# Mutating a two-helix minibinder against a mycobacterial polyketide cyclase family protein

The target is a Mycobacteriaceae protein of the polyketide cyclase/dehydrase and lipid transport family. Its site is mostly helical, a nonpolar surface bordered by loops and several basic side chains. The binder has 64 residues and meets this site with two helices and their connecting loop. All structures and binding outcomes here are computed, with no affinity measurements behind them.

Target sequence: MSINVMRGAVAIALLYAARRFYRNWGTTKEECQMHVPGDGVISEPADVTTEGIWIDAPPSAVWPWLVQRLVQMRRDGAGFYASQGHQKTESTRPEWQHLAVGDTVRLTPGDAGCVLSVVELLEQQAIVLRTNRSGAWDATCTLHLVPHWQDRCRLLVRTRIRLAHPGAIVITELVGAPRALAVRHFLKGIKQRAESAYQAEVSSEASDAATEMAAPHQLH

Starting binder: SKSKEFLKALLKIIKSDISTIEEIIRDASDSDDGDGIDKRDLILARIILKASKSIQQILKELLQ

Co-folded model of the target and the binder:
Amino acid sequence: MSINVMRGAVAIALLYAARRFYRNWGTTKEECQMHVPGDGVISEPADVTTEGIWIDAPPSAVWPWLVQRLVQMRRDGAGFYASQGHQKTESTRPEWQHLAVGDTVRLTPGDAGCVLSVVELLEQQAIVLRTNRSGAWDATCTLHLVPHWQDRCRLLVRTRIRLAHPGAIVITELVGAPRALAVRHFLKGIKQRAESAYQAEVSSEASDAATEMAAPHQLH
Amino acid sequence: SKSKEFLKALLKIIKSDISTIEEIIRDASDSDDGDGIDKRDLILARIILKASKSIQQILKELLQ
């Protein structure tokens, strides 16, 4: 066996092991088994993953950041993970809040052809994306916000994949670990921005309230 | 012919994966530790990057 064949076998084994290690990153068994909007779109998936993260902000505070990120992904050079760390967007913009069923979202930059369509949109709850069925597989990707208490939520990403051909499993094995990293990076980016904006809002409101209570005594 | 088209498709996917991982590593490295950069995640990302680059090199050699 040549050195290049051995190096290839080792690399494939590492990617396979990494995919197994990163599978369902940041979620519980209960979350992996729960019903998520869009589960019915693909009835018998060959593969299902659920990744998740805690966000210390309510769904109403997180939702604008999700919508804005997907609108950015429709534009060239703003793929799923591109430019997120280089440009720290400090606020949501009203012009980037318009997402509708039928809109398309590009997951990869350039002409790679990985384009998803919005097939379901439940305000502050879920965005369901689906591949066009022209490729080697049919898949959904659901972004789901699950509220917890008044000021926290879980952001879940569930992917359900049906393979059009048995050979497409090779592609799934090769992209699994990189995709899990991309999803984790996306989740952390949303968390960071939403929590920072929400905490600033809460702190401003608390400071205003404290000033009002003190001010009445001074305004006599 | 079909084999070469399959290898070209794999090469495009791996090239995209490498670009993605490099950007993730860059973004995580540029962010200070204030927002929970997981150094364990960076180590694993670099391992995945090295493996992906090895596959890329092999695919390039197979396609000339």
């Amino acid at each position: 066996m040549s050195i290049n064949v051995m190096r290839g076998a080792v690399a494939i084994a590492l990617l396979y092991a990494a995919r197994r290690f990163y599978r369902n990153w940041g979620t519980t068994k209960e979350e992996c088994q729960m019903h998520v909007p869009g589960d019915g779109v693909i009835s018998e998936p060959a593969d299902v993953t659920t990744e998740g993260i805690w966000i210390d902000a309510p769904p109403s505070a997180v939702w604008p950041w999700l919508v804005q990120r997907l609108v950015q992904m429709r534009r060239d050079g703003a793929g799923f993970y591109a430019s997120q760390g280089h440009q720290k967007t400090e606020s949501t913009r009203p012009e980037w809040q318009h997402l509708a069923v039928g809109d398309t979202v590009r997951l990869t930059p350039g002409d790679a052809g990985c384009v998803l369509s919005v097939v379901e949109l439940l305000e502050q709850q879920a965005i369901v994306l689906r591949t066009n069925r022209s490729g080697a597989w049919d898949a959904t990707c659901t972004l789901h916000l699950v509220p917890h208490w008044q000021d926290r939520c879980r952001l879940l990403v569930r992917t359900r994949i049906r393979l059009a051909h048995p050979g497409a499993i090779v592609i799934t094995e090769l992209v699994g670990a990189p995709r899990a990293l991309a999803v984790r990076h996306f989740l952390k980016g949303i968390k960071q921005r939403a929590e920072s904006a929400y905490q600033a809002e809460v702190s401003s409101e608390a400071s205003d309230a404290a000033t009002e209570m003190a001010a009445p005594h001074q305004l006599h | 012919s079909k084999s070469k088209e399959f290898l070209k498709a794999l090469l495009k996917i791996i090239k995209s994966d490498i670009s993605t991982i490099e950007e993730i590593i860059r973004d995580a490295s540029d962010s200070d530790d204030g927002d929970g950069i997981d150094k364990r995640d960076l180590i694993l990302a670099r391992i995945i990057l090295k493996a992906s680059k090895s596959i890329q090199q092999i695919l390039k050699e197979l396609l000339q």

Initially, binder helix 1 runs along target I171, L174 and P178 toward H185. Helix 2 covers target A11, L15, A18 and Y22, and the binder loop reaches target Q192. Each round mutates the working design, meaning the best so far, and is compared with it.

## Round 1: L10V

L10V is expected to leave the complex about as stable as before. In binder helix 1, L10 rests against target L174, which the shorter valine only grazes. In the loop, binder I37 gains contact with target R184 while binder D35 leaves target Q192. Leucine's full reach appears dispensable, but the working design stays as it is.

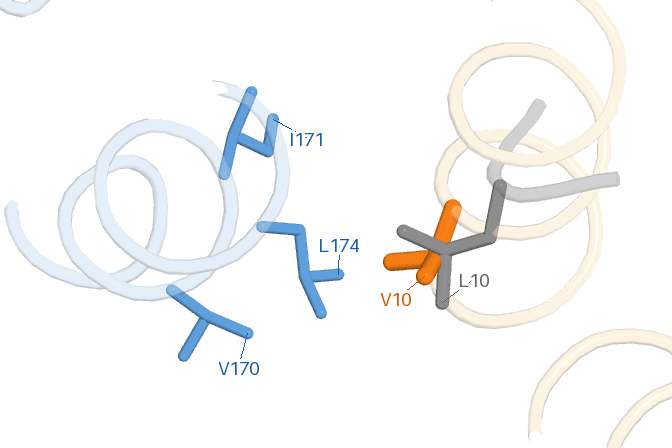
L10V beside target V170, I171 and L174, with the old side chain in gray, the new one in orange and target residues in blue. Dashes in these pictures mark polar contacts in a single prediction; some don't hold up in repeat predictions, and the text doesn't count them.

## Round 2: F6G

If tested, F6G should come out roughly level with the working design. Binder F6, early in helix 1, only brushes target V170, and glycine makes no lasting contact. The ring probably contributes little in this pose. The mutation is not kept.

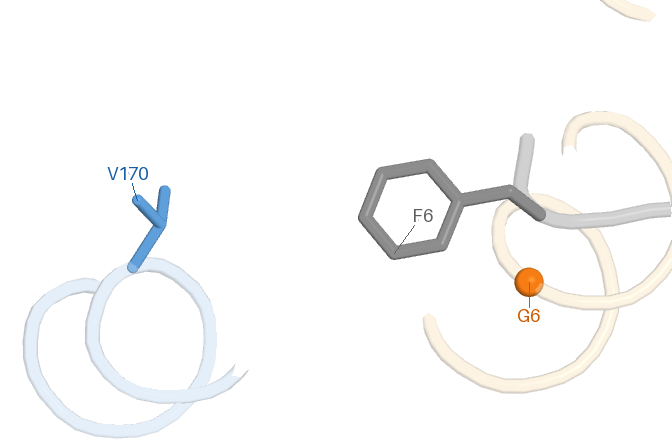
F6G near target V170.

## Round 3: L10G

L10G has no appreciable predicted effect on affinity. Removing the side chain ends its contact with target L174. Together with the valine result, this suggests that binder position 10 carries little of the interface at this stage, despite facing nonpolar surface. Leucine stays.

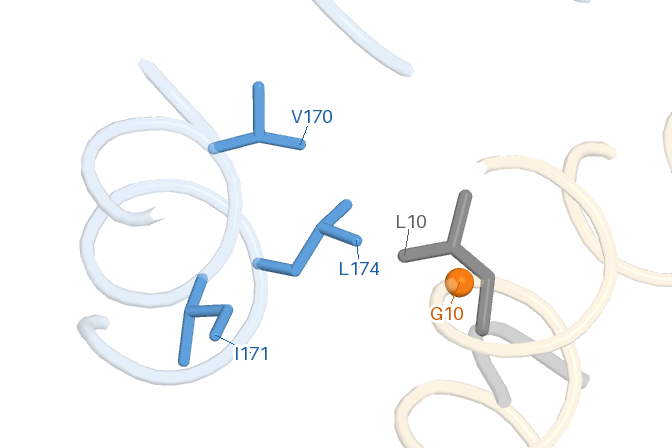
L10G with target V170, I171 and L174.

## Round 4: T20F, L44A, A45F and I55W

With T20F, L44A, A45F and I55W together, affinity will probably fall sharply. In helix 1, binder F20 keeps target Y81 and adds L107 and T108. In helix 2, binder A44 exchanges target F21 for L181, binder F45 stays against target L181, and binder W55 gives up target A11 while reaching L15 and L174.

Despite these new contacts, binder I24 loses target L181 and A182, and binder D27 no longer lies against target H185. The added aromatic bulk may keep the helices from seating well, although no single mutation can be blamed. All are discarded.

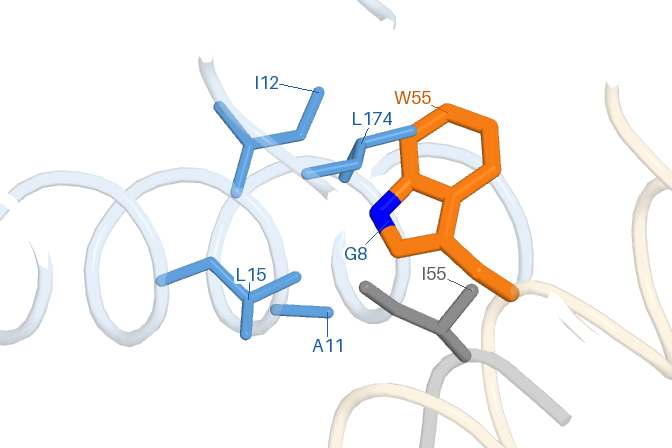
I55W among target G8, A11, I12, L15 and L174.

## Round 5: D41A

D41A is expected to weaken the complex. Binder D41, early in helix 2, sits against target W25 and forms a salt bridge with target K188, and alanine does neither. The binder shifts, and its I24 and D27 lose the same packing as in round 4. The charge pair plausibly helps hold this version of the binder in place. Aspartate is retained.

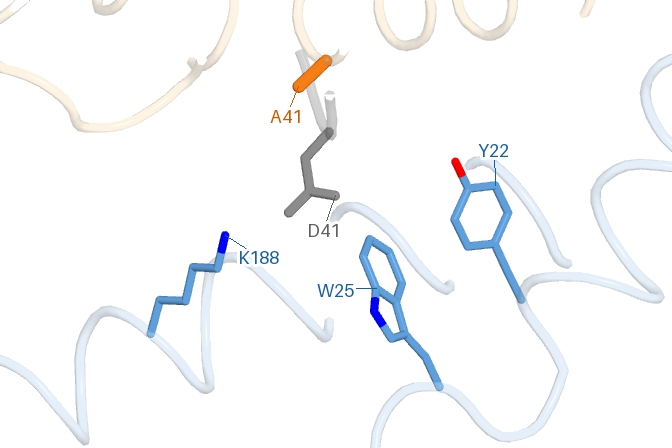
D41A with target Y22, W25 and K188.

## Round 6: E23L and I55G

E23L with I55G is predicted to fall behind the working design. Binder position 23 only skims target Y81 and S83 with either side chain. Binder G55, however, loses isoleucine's close fit against target A11 and I12. The pose moves, again at the expense of binder I24 and D27.

Glycine removes nonpolar surface and tends to destabilize helices, making it the likelier cause, though the pair is not separated. Neither mutation is kept.

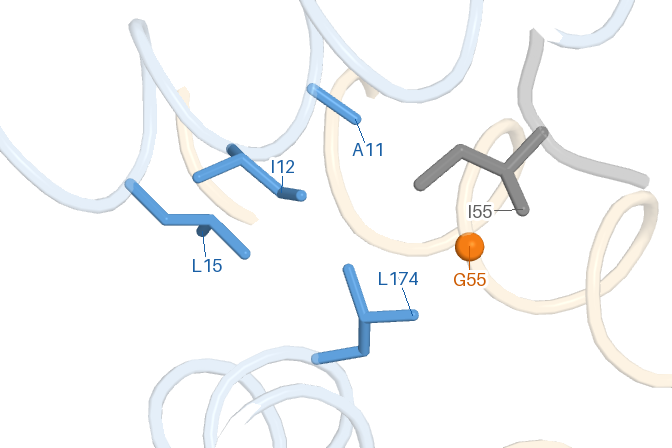
I55G facing target A11, I12, L15 and L174.

## Round 7: F6A and E61K

Little effect on affinity is expected from F6A with E61K. Binder A6 loses the faint contact with target V170, echoing round 2. Near the end of helix 2, binder K61 gives up glutamate's hydrogen bond to target N4, which suggests that this bond is worth little. The starting sequence remains the working design.

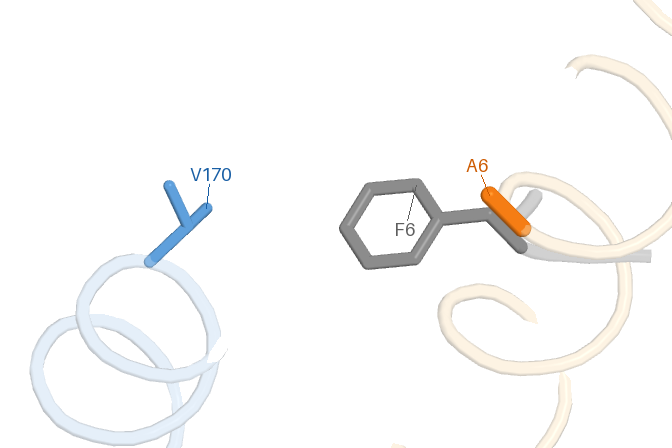
F6A near target V170.

## Round 8: D35S

With D35S, predicted affinity increases. Serine preserves the binder loop's contact with target Q192, and its backbone now forms a hydrogen bond with the backbone of target G189. Because the new bond involves only main-chain atoms, the smaller, neutral side chain probably helps indirectly, by letting the loop settle against the target helix. D35S enters the working design.

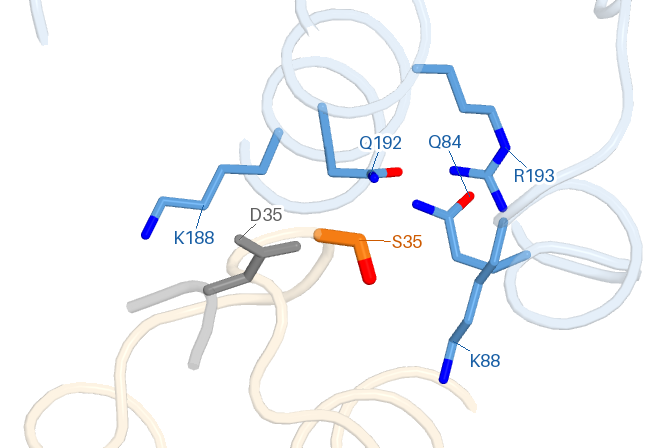
D35S, with the old binder superimposed on the new pose, beside target Q84, K88, K188, Q192 and R193.

## Round 9: K12R and D30E

K12R with D30E is expected to strengthen the complex. The mutated helix 1 residues do not explain this directly: binder R12 touches target A112 less than lysine does, and position 30 has no stable target contact before or after.

The new interactions lie around the loop. Target K88 gains a hydrogen bond with binder S31 and a salt bridge with binder D33, while the backbone of binder I37 bonds to target H185. These may account for the gain. Both mutations are carried forward, their separate contributions unknown.

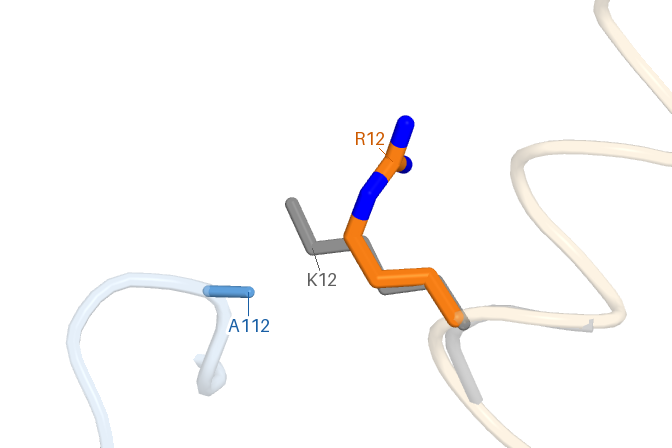
K12R beside target A112.

## Round 10: G36V

If tested, G36V should trail the working design. Valine presses against target H185 and K188, which the loop glycine only brushes. However, the links to target K88 disappear, and binder I14 loses target L174. A new salt bridge between binder D41 and target R184 does not appear to compensate. Glycine may permit a loop shape that a branched side chain disfavors, and it stays.

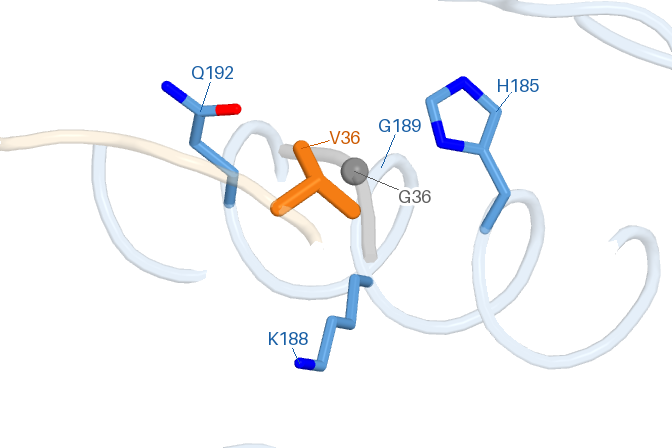
G36V with target H185, K188, G189 and Q192.

## Round 11: R12Y and D27G

The predicted effect of R12Y with D27G on affinity is strongly detrimental. Binder Y12 fits more closely against target A112, but binder G27 loses both the hydrogen bond and the packing with target H185. The binder repositions, and helix 1 residues I13, I14 and I24 lose target I171, L174 and A182, respectively.

Replacing a polar anchor with a flexible glycine is a plausible cause, though tyrosine may contribute. Both mutations are dropped.

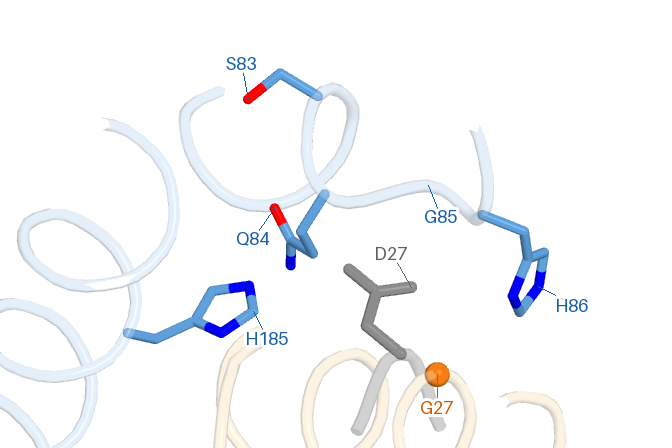
D27G among target S83, Q84, G85, H86 and H185.

## Round 12: A9E, T20M, R26E and S54D

With A9E, T20M, R26E and S54D, affinity is predicted to rise. In the working design, binder T20 only grazes target P109 and A182, whereas methionine settles against target Y81, P178 and A182. A long, flexible nonpolar chain seems suited to this patch. Phenylalanine also reaches target Y81 in round 4, but the accompanying mutations prevent a fair comparison.

In helix 2, binder D54 forms a salt bridge with target R7. Binder E9 lightly touches target A136, H165 and I171, while binder position 26 remains without a lasting contact. All four mutations are kept, and none can be credited alone.

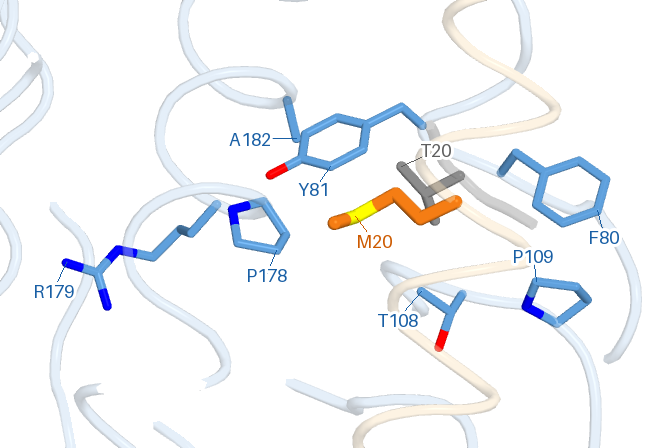
T20M among target F80, Y81, T108, P109, P178, R179 and A182.

## Round 13: I48V

I48V is expected to leave binding essentially unchanged. In the middle of binder helix 2, valine loses target A18 but still meets target A177, P178 and L181. The smaller branched side chain apparently covers enough of this nonpolar surface. The working design keeps isoleucine.

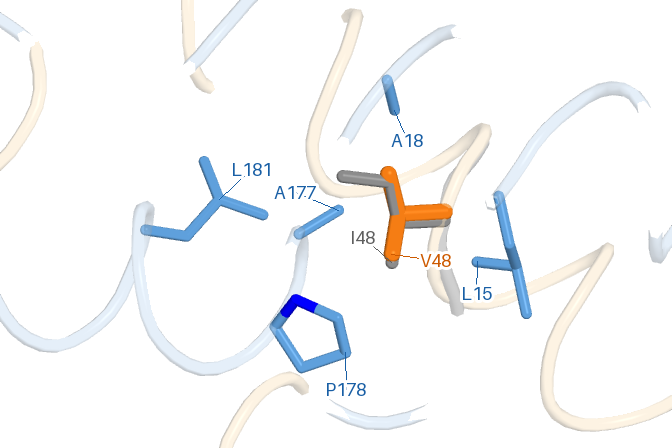
I48V facing target L15, A18, A177, P178 and L181.

## Round 14: R12A, E23D, D41S and I58L

R12A, E23D, D41S and I58L together should test about level with the working design. Binder position 12 stays marginal at target A112, binder D23 draws back from target S83, and binder L58 adds target V5 to its contact with G8.

Binder S41 loosens its hold on target W25. Unlike in round 5, the aspartate being replaced has no salt bridge with target K188, which may explain the tolerance, although the other mutations could mask a cost. None is adopted.

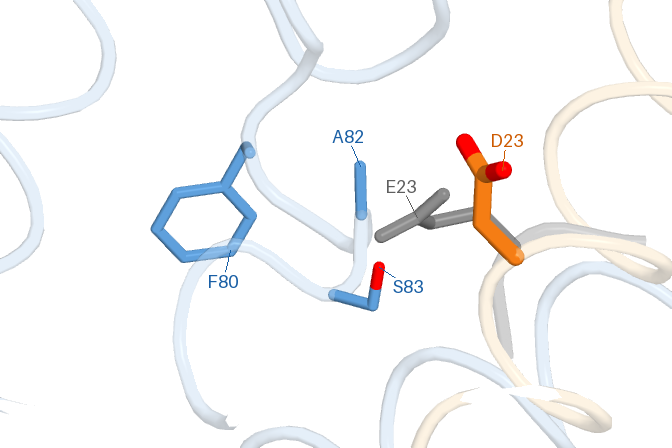
E23D beside target F80, A82 and S83.

## Round 15: I21L

The predicted effect of I21L on affinity is beneficial. Both isomers lie against target P178, so the local contacts do not explain the gain. Leucine's different branching and greater helix preference may adjust how helix 1 sits. Farther along that helix, binder F6 trades target G167 and I171 for A168 and V170, and binder E9 gains a hydrogen bond to target W137. Binder D38 loses a salt bridge with target K188. I21L joins the working design.

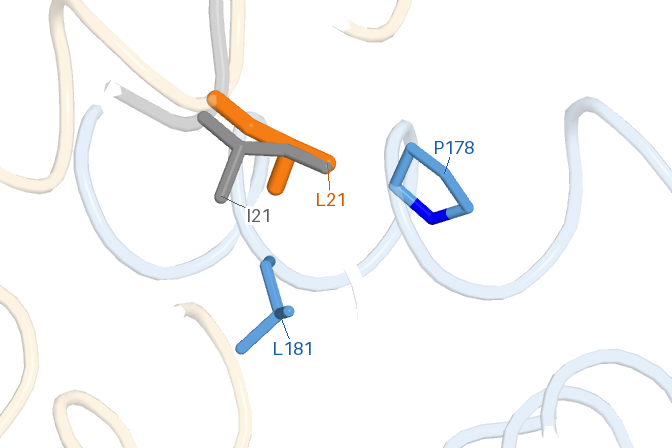
I21L with target P178 and L181.

## Round 16: K8E and I37L

With K8E and I37L, affinity will probably decrease. Binder position 8 has no stable target contact in either form. In the loop, binder L37 keeps target R184 but loses both its packing and its backbone hydrogen bond with target H185. The bond between binder S35 and target G189 also goes.

Isoleucine's shape may help position the loop, although an effect of the charge reversal at position 8 cannot be excluded. Neither mutation is kept.

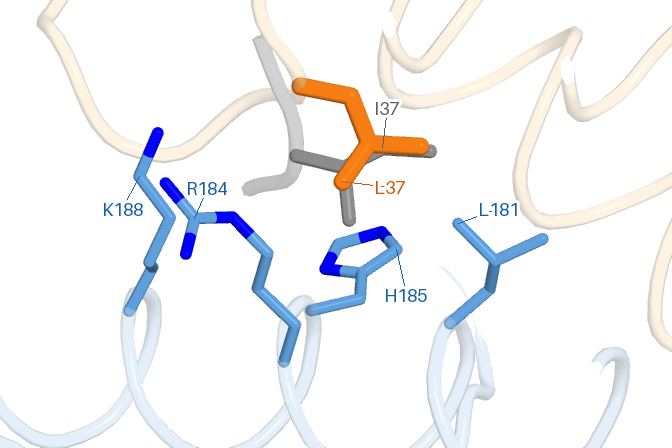
I37L beside target L181, R184, H185 and K188.

## The resulting design

The best design is that of round 15, carrying A9E, K12R, T20M, I21L, R26E, D30E, D35S and S54D. It is predicted to bind far better than the starting design, and its interface is modelled with confidence.

Final binder: SKSKEFLKELLRIIKSDISMLEEIIEDASESDDGSGIDKRDLILARIILKASKDIQQILKELLQ

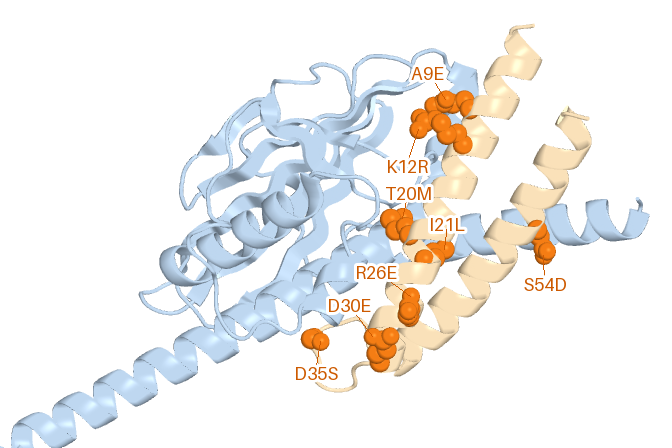
The final complex, with the target in pale blue, the binder in pale orange and side chains that differ from the start as orange spheres.

## What the target wants from a binder

The predictions favor an aliphatic core. On helix 1, binder M20, L21 and I24 cover the patch formed by target Y81, P178 and A182, and binder I13 meets target W137 and I171. On helix 2, binder L44, I48, A51 and I55 follow the target helix from A11 to Y22, with valine tolerated at binder position 48.

They also favor a close polar fit around target H185 and G189. This involves a hydrogen-bonding aspartate at binder position 27 and a loop with small, neutral S35, flexible G36 and branched I37. Aspartate is preferred to alanine at binder position 41, beside target Y22 and W25. Binder positions 6, 10 and 61 appear permissive, at least in the starting design.

The predictions argue against adding several aromatic residues while trimming binder L44, and against valine at binder position 36. Glycine at binder positions 27 or 55 and leucine at 37 also look unfavorable, though each is seen only alongside another mutation. Extra local contact seems a poor trade when it unseats helix 1 or the loop.